# Minibinder design against a Paenibacillus ComF family protein

The target is a ComF family protein from Paenibacillus.

Target sequence: MINRSAVRYDATIREWLALYKYRGNEALEPLLGAILHIAYRGLRAQLTRNGPGAASLRFDAMVPVPVSELRLLERGFNQAERLAAHLAAAENLPLWDVLRRVRHSGKQSNKTRGARMRDTRHLFAADVSFMTSRLQQLRERGSAAADPAGCRLLLIDDIYTTGSTANACAEALLIAMKKAAPAMTVEIYCLTVARS

Starting binder: MKEKSLEKALKKAAKALLDFIDKVVSGELSDDDIEEDFEDLVDFLEDAVGGDSFGKKILKLLRKVMENFFEDDDWEN

This is the structural model for those sequences.
């Protein structure tokens, strides 16, 4: 998984993220969006230097990482979605809000070790019908969806640590894409505000 | 009214940051020009966000972002 971050995680960035997340300081969104946008431009430049040409480095959609229900209740919004929407609008790219967290209703207790050892690969899912609809919209725009060879997606989150969340999200997207368009090659990258 | 002034300042700062980054990634600036333009950018940002406690925190964040951008010239995979 390739990830690019705007800044290294430290006490300073933690303070800023807390101001944005918990105090409803939505006026900070232009600032946080801009620093994420800087990371985006850096990622594109990196891929251009290492790829066959500038035109081959278009992203087809941005995919926000879903927030947990607990955090949604605490904050009232999904920070990754808000920042991804800001960037997607600025770059004129679609926002694919297609990932969800898998809920556990307590029935996992019938699994002895599975529930306690929890496989991170199953924490997220993407809706196949949503993926199919989103791919059709790309075809109608006359973009990468008209080329069955590839679809390039950008995961958006606030913090990158071990990459376990990004990998779980990418796996969910790959599973849904395999069902929606089995012949399509999918590239998934990650863009975050901070990395530790 | 202060909130609108802050939003305008942040948008102005964001545009300046992105314009600078576009010049850097295009390859049209030498290393010496980049360093000089970075210091000019820092001065511009200081004027735009103000010298109060909140403005100083904004500048600290922006400096960290720019330092990280240049430290990651290889742009981690």
């Amino acid at each position: 998984m390739i990830n690019r971050s705007a800044v290294r995680y430290d006490a300073t960035i933690r303070e800023w993220l807390a101001l944005y997340k918990y105090r409803g300081n939505e006026a900070l969104e232009p600032l946080l969006g801009a620093i994420l946008h800087i990371a985006y431009r850096g990622l594109r430049a990196q891929l251009t230097r290492n790829g066959p040409g500038a035109a081959s480095l278009r992203f087809d959609a941005m995919v926000p990482v879903p927030v947990s229900e607990l955090r949604l209740l605490e904050r009232g919004f999904n920070q990754a979605e808000r920042l991804a929407a800001h960037l997607a609008a600025a770059e004129n790219l679609p926002l694919w809000d297609v990932l969800r967290r898998v809920r556990h209703s307590g029935k996992q207790s019938n699994k002895t070790r599975g529930a306690r050892m929890r496989d991170t690969r199953h924490l997220f899912a993407a809706d196949v019908s949503f993926m199919t609809s989103r791919l059709q919209q790309l075809r109608e725009r006359g973009s990468a969806a008209a080329d069955p060879a590839g679809c390039r997606l950008l995961l958006i989150d606030d913090i990158y640590t071990t990459g376990s969340t990004a990998n779980a999200c990418a796996e969910a997207l790959l599973i849904a894409m395999k069902k929606a368009a089995p012949a399509m090659t999918v590239e998934i990258y990650c863009l975050t505000v901070a990395r530790s | 009214m202060k909130e609108k002034s802050l939003e305008k300042a942040l948008k102005k700062a964001a545009k300046a940051l992105l314009d600078f980054i576009d010049k850097v990634v295009s390859g049209e600036l030498s290393d010496d020009d980049i360093e000089e333009d970075f210091e000019d950018l820092v001065d511009f940002l200081e004027d735009a966000v103000g010298g109060d406690s909140f403005g100083k925190k904004i500048l600290k964040l922006l400096r960290k972002v720019m330092e990280n951008f240049f430290e990651d010239d290889d742009w981690e995979n």

All structures and binding effects described here come from computation, with nothing measured in the lab.

## 1. S5E/F54L/D72M

S5E/F54L/D72M comes out ahead of the starting binder in the prediction and becomes the current lead. Binder Asp72 only grazes target Arg4, whereas the longer, nonpolar Met72 packs against it. Leu54 gives up most of the phenylalanine's contact with target Trp16, and position 5 has no steady contact before or after. The methionine plausibly helps, though its effect is not isolated.

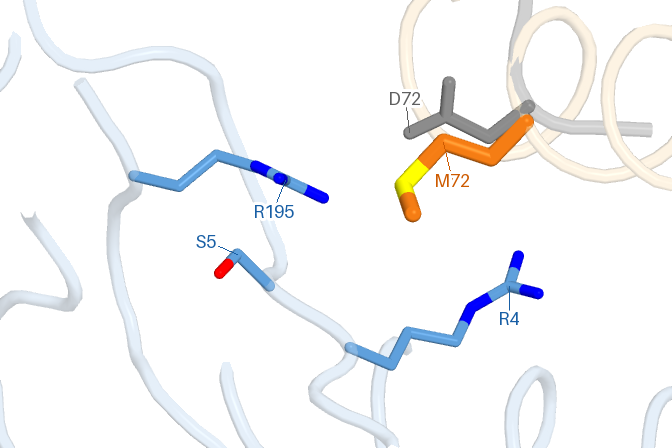
D72M near target Arg4, Ser5 and Arg195, with the old side chain gray, the new one orange and target residues blue. Here and below, any dashes link polar atoms that lie close in one sampled model; the discussion ignores those that don't recur across predictions.

## 2. D22P/L61E/F69M

D22P/L61E/F69M is predicted to diminish binding greatly and is dropped. No reliable pose emerges, so only the old contacts offer clues. Binder Asp22 forms a salt bridge with target Arg41, Leu61 lies against target Trp16, Leu31 and Ile35, and Phe69 covers target Ile38 and Gly42. A proline in helix 1 and a charge on a hydrophobic patch are both likely liabilities.

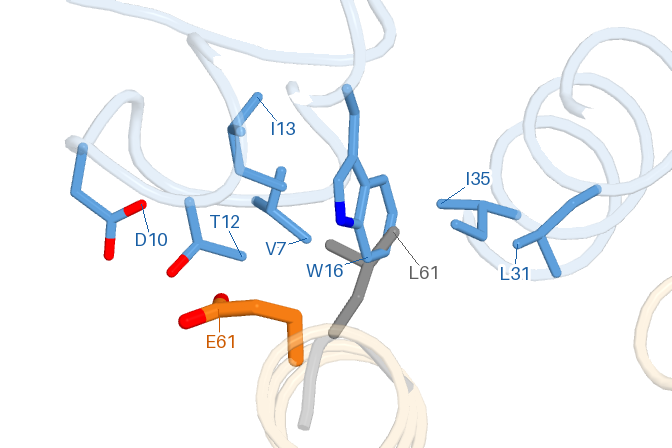
L61E with target Val7, Asp10, Thr12, Ile13, Trp16, Leu31 and Ile35.

## 3. L61F/L62T/E76Y

With L61F/L62T/E76Y, the binder falls far behind in the prediction and has no dependable pose. Its bulkier Phe61 may not fit where leucine does, while Thr62 offers target Leu31 less nonpolar surface. The change also replaces binder Glu76, which hydrogen-bonds to target Gln46. The current lead stays.

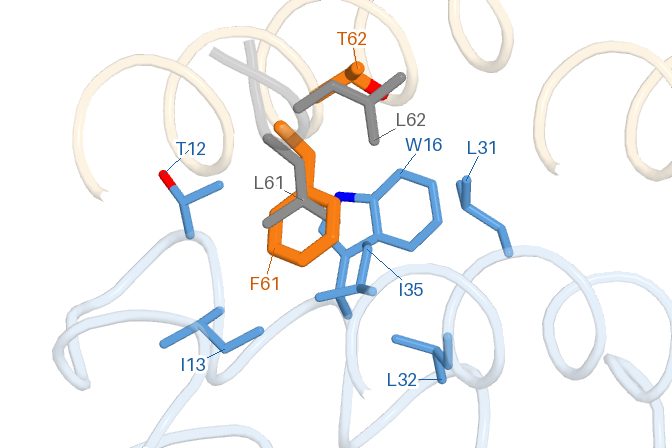
L61F/L62T with target Thr12, Ile13, Trp16, Leu31, Leu32 and Ile35.

## 4. L10I/F69H

L10I/F69H is predicted to bind more weakly and is not kept. Binder Ile10 retains the contact with target Leu31 and adds Pro30. At binder position 69, histidine hydrogen-bonds to target Arg4 but loses the phenylalanine's packing on Ile38 and Gly42. That may be a poor trade, although the isoleucine could also be responsible.

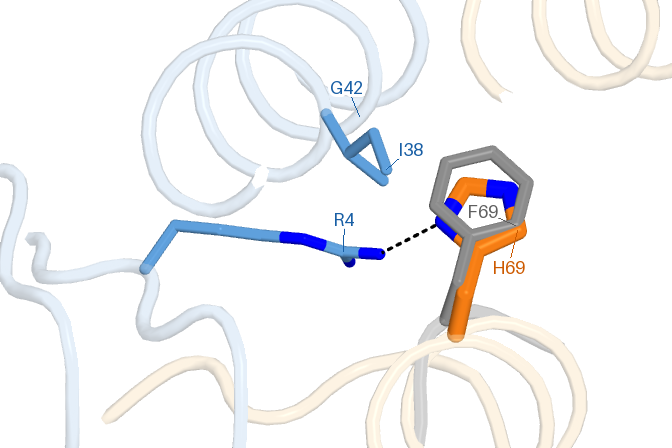
F69H with target Arg4, Ile38 and Gly42.

## 5. A13L/V25L

The predicted effect of A13L/V25L is positive, making this the current lead. Both changes enlarge nonpolar side chains on binder helix 1. Leu13 just reaches target Leu31, which alanine does not, and Leu25 adds target Arg41 to the valine's contact with Ala45. The extra packing probably explains the gain, since arginine's long stem can support a hydrophobic neighbor.

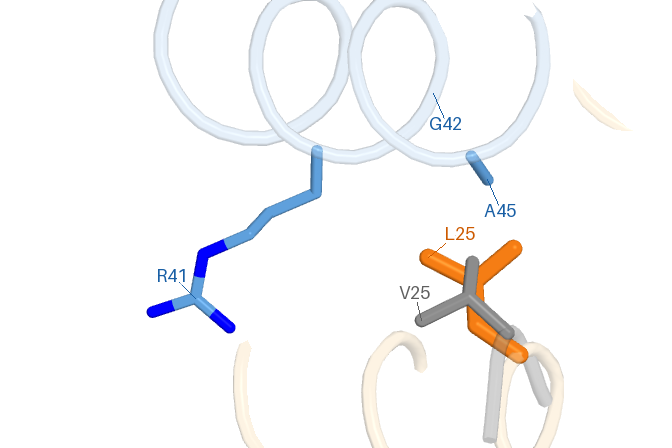
V25L with target Arg41, Gly42 and Ala45.

## 6. W75D/E76D

W75D/E76D leaves predicted binding about level and is not adopted. The binder's tail loses the packing of Trp75 on target Arg4 and Gln46, while Asp76 and the existing Asp73 form salt bridges with target Arg49. These gains and losses may cancel.

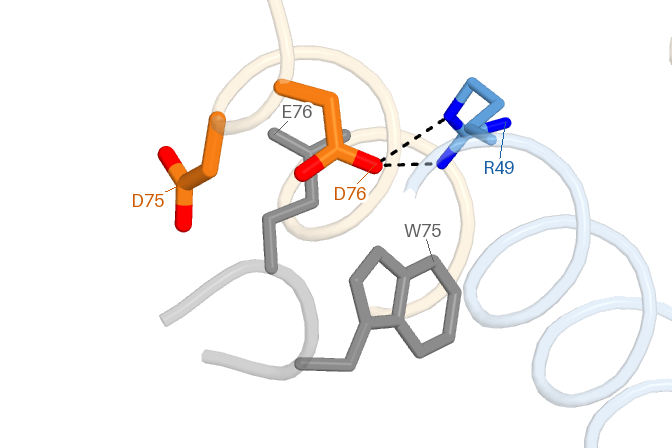
W75D/E76D near target Arg49, with the old binder laid onto the new pose.

## 7. L10E/I21V/W75R

L10E/I21V/W75R is predicted to bind far more weakly and is discarded, with no trustworthy pose to inspect. In the current lead, binder Leu10 rests on target Leu28, Pro30 and Leu31, a nonpolar surface ill suited to glutamate. Val21 also shortens a side chain that meets target Ile38, and Arg75 could repel target Arg4.

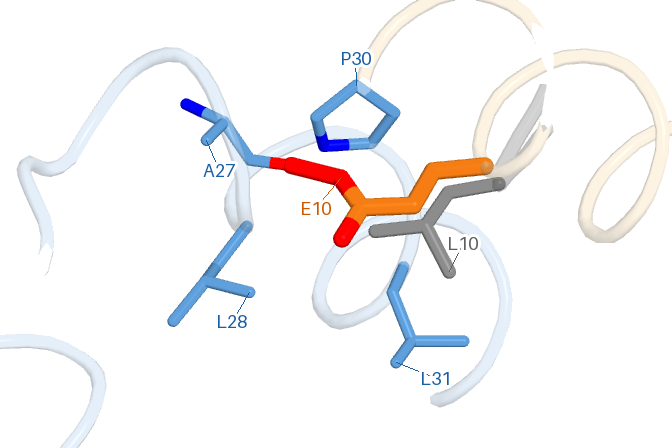
L10E with target Ala27, Leu28, Pro30 and Leu31.

## 8. L61K/E76D

The predicted effect of L61K/E76D is strongly negative, so the current lead stands. The pose is again unresolved. Since E76D is tolerated in step 6, suspicion falls on binder Lys61, which would bring a charge against target Trp16, Leu31 and Ile35.

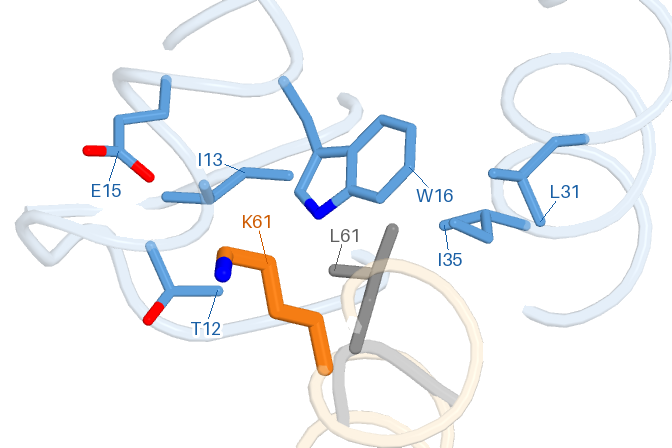
L61K laid onto the earlier design's pose, with target Thr12, Ile13, Glu15, Trp16, Leu31 and Ile35.

## 9. L6K/I21G/D22E

L6K/I21G/D22E comes out far behind in the prediction and is set aside. Binder Glu22 preserves the salt bridge with target Arg41, but Gly21 hardly reaches target Ile38 and Lys6 loses the leucine's light contact with target Ala27 and Leu28. The pose shifts, perhaps because glycine both removes packing and loosens helix 1.

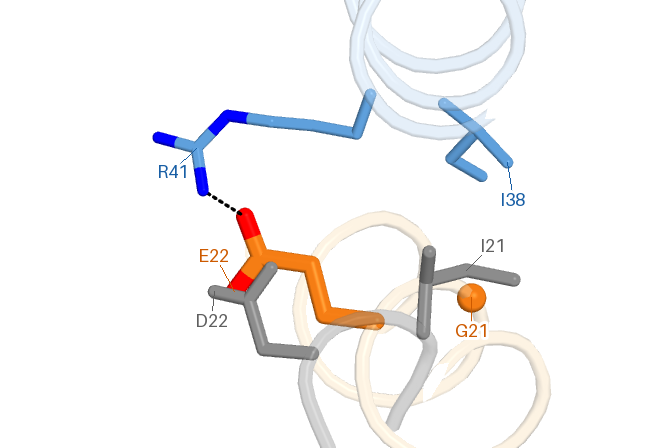
I21G/D22E with target Ile38 and Arg41.

## 10. L10I/I21L/L25N

L10I/I21L/L25N is predicted to diminish binding sharply and goes no further. Binder Leu21 still meets target Ile38, but Ile10 loses target Leu28 and the polar Asn25 only brushes target Arg41 and Ala45. Thinner packing at both ends of helix 1 may contribute, though these modest differences do not fully explain so large a drop.

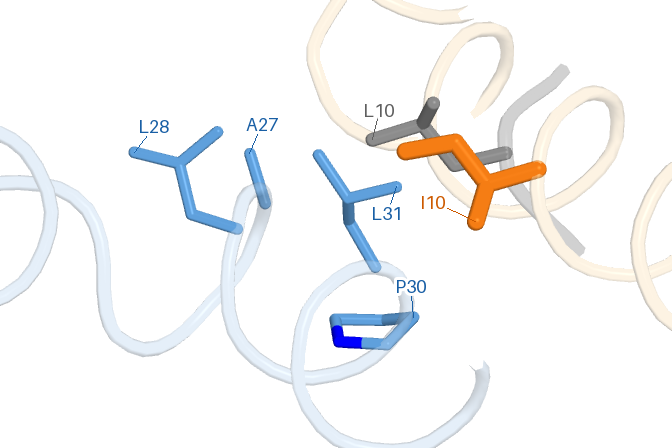
L10I with target Ala27, Leu28, Pro30 and Leu31.

## 11. E7H/K57P/D73V

E7H/K57P/D73V is predicted to boost binding and takes over as the current lead. Binder His7 keeps the glutamate's contacts with target Ala27 and Pro30. Pro57 packs on target Leu19, where lysine merely skims Trp16. Val73, replacing an aspartate without steady contacts, meets target Gly42 and makes a backbone hydrogen bond to Arg49. Binder Asp52 also gains a salt bridge with target Arg23. The interface appears to broaden, but no single change can be credited.

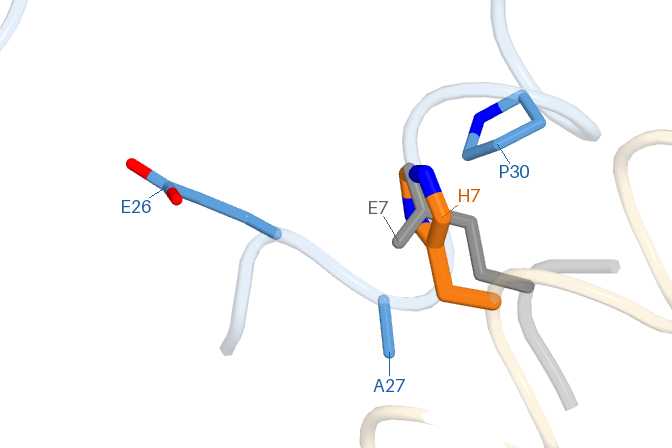
E7H with target Glu26, Ala27 and Pro30.

## 12. E3Q/D47E/D74F

Predicted binding barely moves with E3Q/D47E/D74F, and the current lead is retained. Binder positions 3 and 74 lose their salt bridges with target Arg23 and Arg49, respectively, while position 47 stays off the interface. New backbone hydrogen bonds from binder Met72 and Trp75 to target Arg49 may compensate.

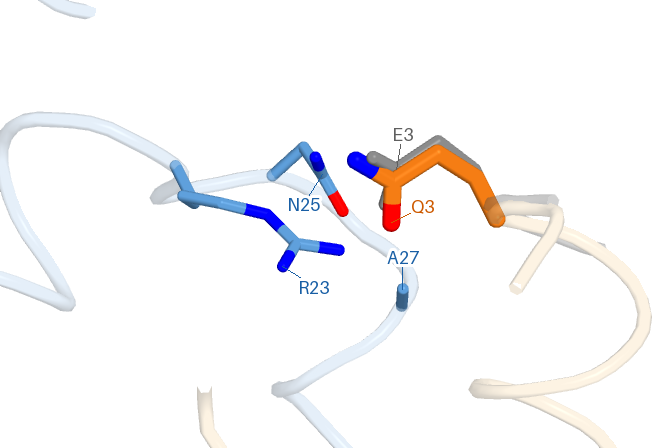
E3Q with target Arg23, Asn25 and Ala27.

## 13. L6I/I21A/F70L

L6I/I21A/F70L comes out behind in the prediction and is not carried forward. Binder Ala21 loses the isoleucine's contact with target Arg41 and scarcely reaches Ile38. Binder Ile6 leaves target Ala27, as do binder Glu3 and His7, suggesting that the start of helix 1 sits less snugly. Position 70 has no steady contact either way.

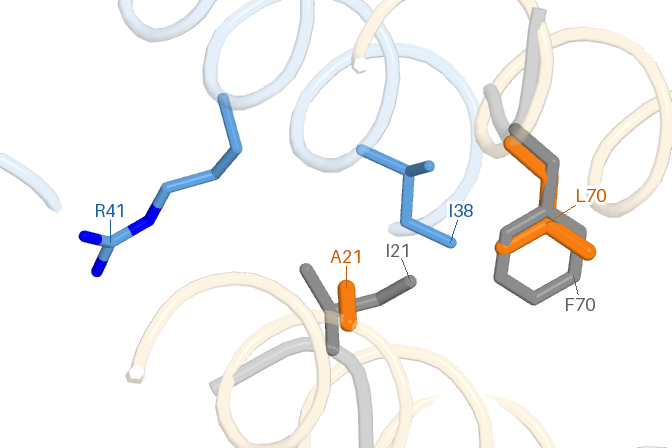
I21A/F70L with target Ile38 and Arg41.

## 14. I21A/L62V

I21A/L62V is predicted to bind about as well as the current lead, which stays in place. Here binder Ala21 still packs on target Ile38, while the shorter Val62 only grazes target Leu31. New contacts from binder Ala14 to target Pro30 and binder Leu18 to target Ala34 may offset the losses. Alanine at 21 thus seems insufficient to explain step 13.

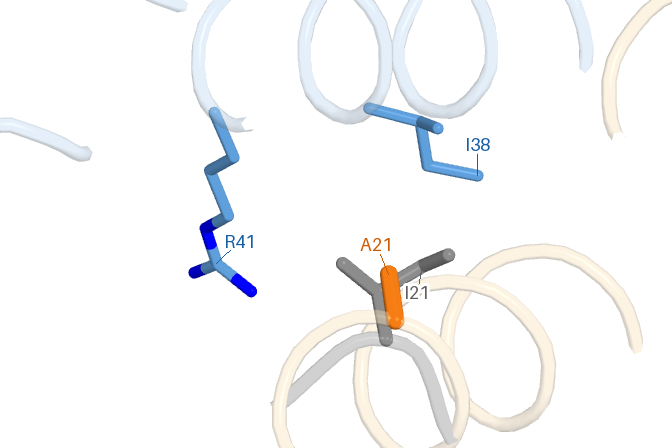
I21A with target Ile38 and Arg41.

## 15. L18D/V65A

The predicted effect of L18D/V65A is neutral, and the pair is not kept. Binder position 18 trades packing on target His37 for a salt bridge and a backbone hydrogen bond with Arg41. Binder Ala65 keeps target Ile35 but loses Val7 and Ile38. Binder Lys64 and Leu17 pick up those two residues, which may cushion the loss.

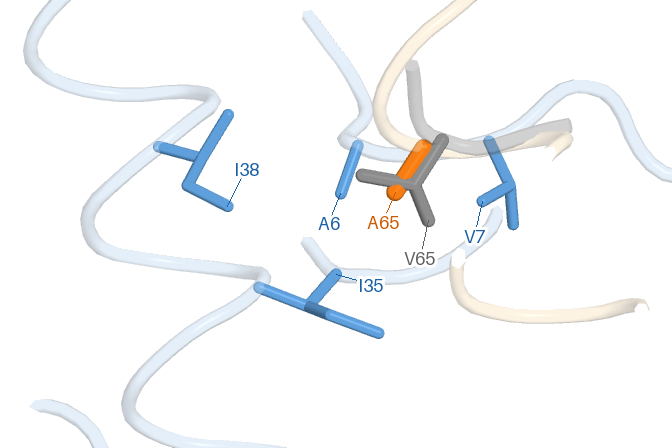
V65A with target Ala6, Val7, Ile35 and Ile38.

## 16. E3I/V73A/D74F

E3I/V73A/D74F comes out even in the prediction, leaving the current lead unchanged. Binder Ile3 and Phe74 cannot form the salt bridges with target Arg23 and Arg49. Binder Ala73 loses target Gly42 but keeps the hydrogen bond to Arg49, which uses the binder's backbone. As in step 12, the two salt bridges appear dispensable.

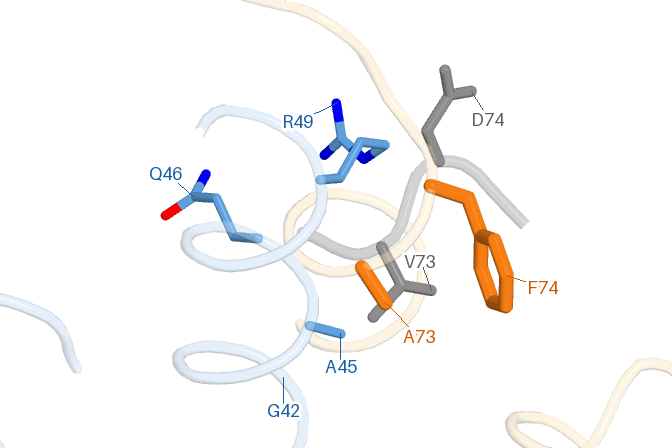
V73A/D74F with target Gly42, Ala45, Gln46 and Arg49.

## What the predictions favor

The best design comes from step 11 and combines S5E/F54L/D72M, A13L/V25L and E7H/K57P/D73V. It is predicted to bind far more tightly than the starting binder, with a confidently modelled interface.

Final binder: MKEKELHKALKKLAKALLDFIDKVLSGELSDDDIEEDFEDLVDFLEDAVGGDSLGKPILKLLRKVMENFFEMVDWEN

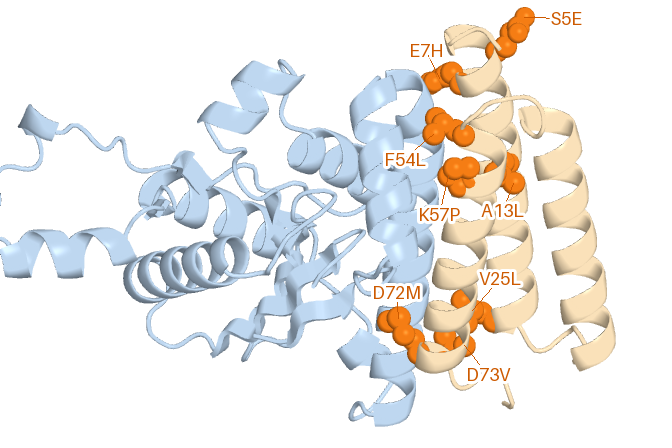
The final complex, with the target pale blue, the binder pale orange and side chains that differ from the start as orange spheres.

The predictions favor a hydrophobic face built from binder helices 1 and 3. Leucine suits binder position 61, against target Val7, Trp16 and Ile35, and position 10, against target Leu28. Binder Ile58 and Leu62 cover target Leu31, while Phe69 covers target Ile38 and Gly42. The favored designs extend this face with nonpolar residues at binder positions 25, 57, 72 and 73, always introduced alongside other changes.

Polar contacts line the edge: binder Asp22 pairs with target Arg41, Asp52 with Arg23 and Lys64 with Asp10, and binder Asn68 hydrogen-bonds to the target backbone at Ser5 and Ala6. Binder positions 3 and 74–76 are forgiving, and 21, 62 and 65 can accept smaller nonpolar residues in some combinations.

The predictions argue most clearly against a charge at binder position 61. On the weaker evidence of combined changes, they also disfavor phenylalanine there, replacing Leu6, Leu10 or Phe69, a polar residue at 25, and glycine at 21 or proline at 22 within helix 1.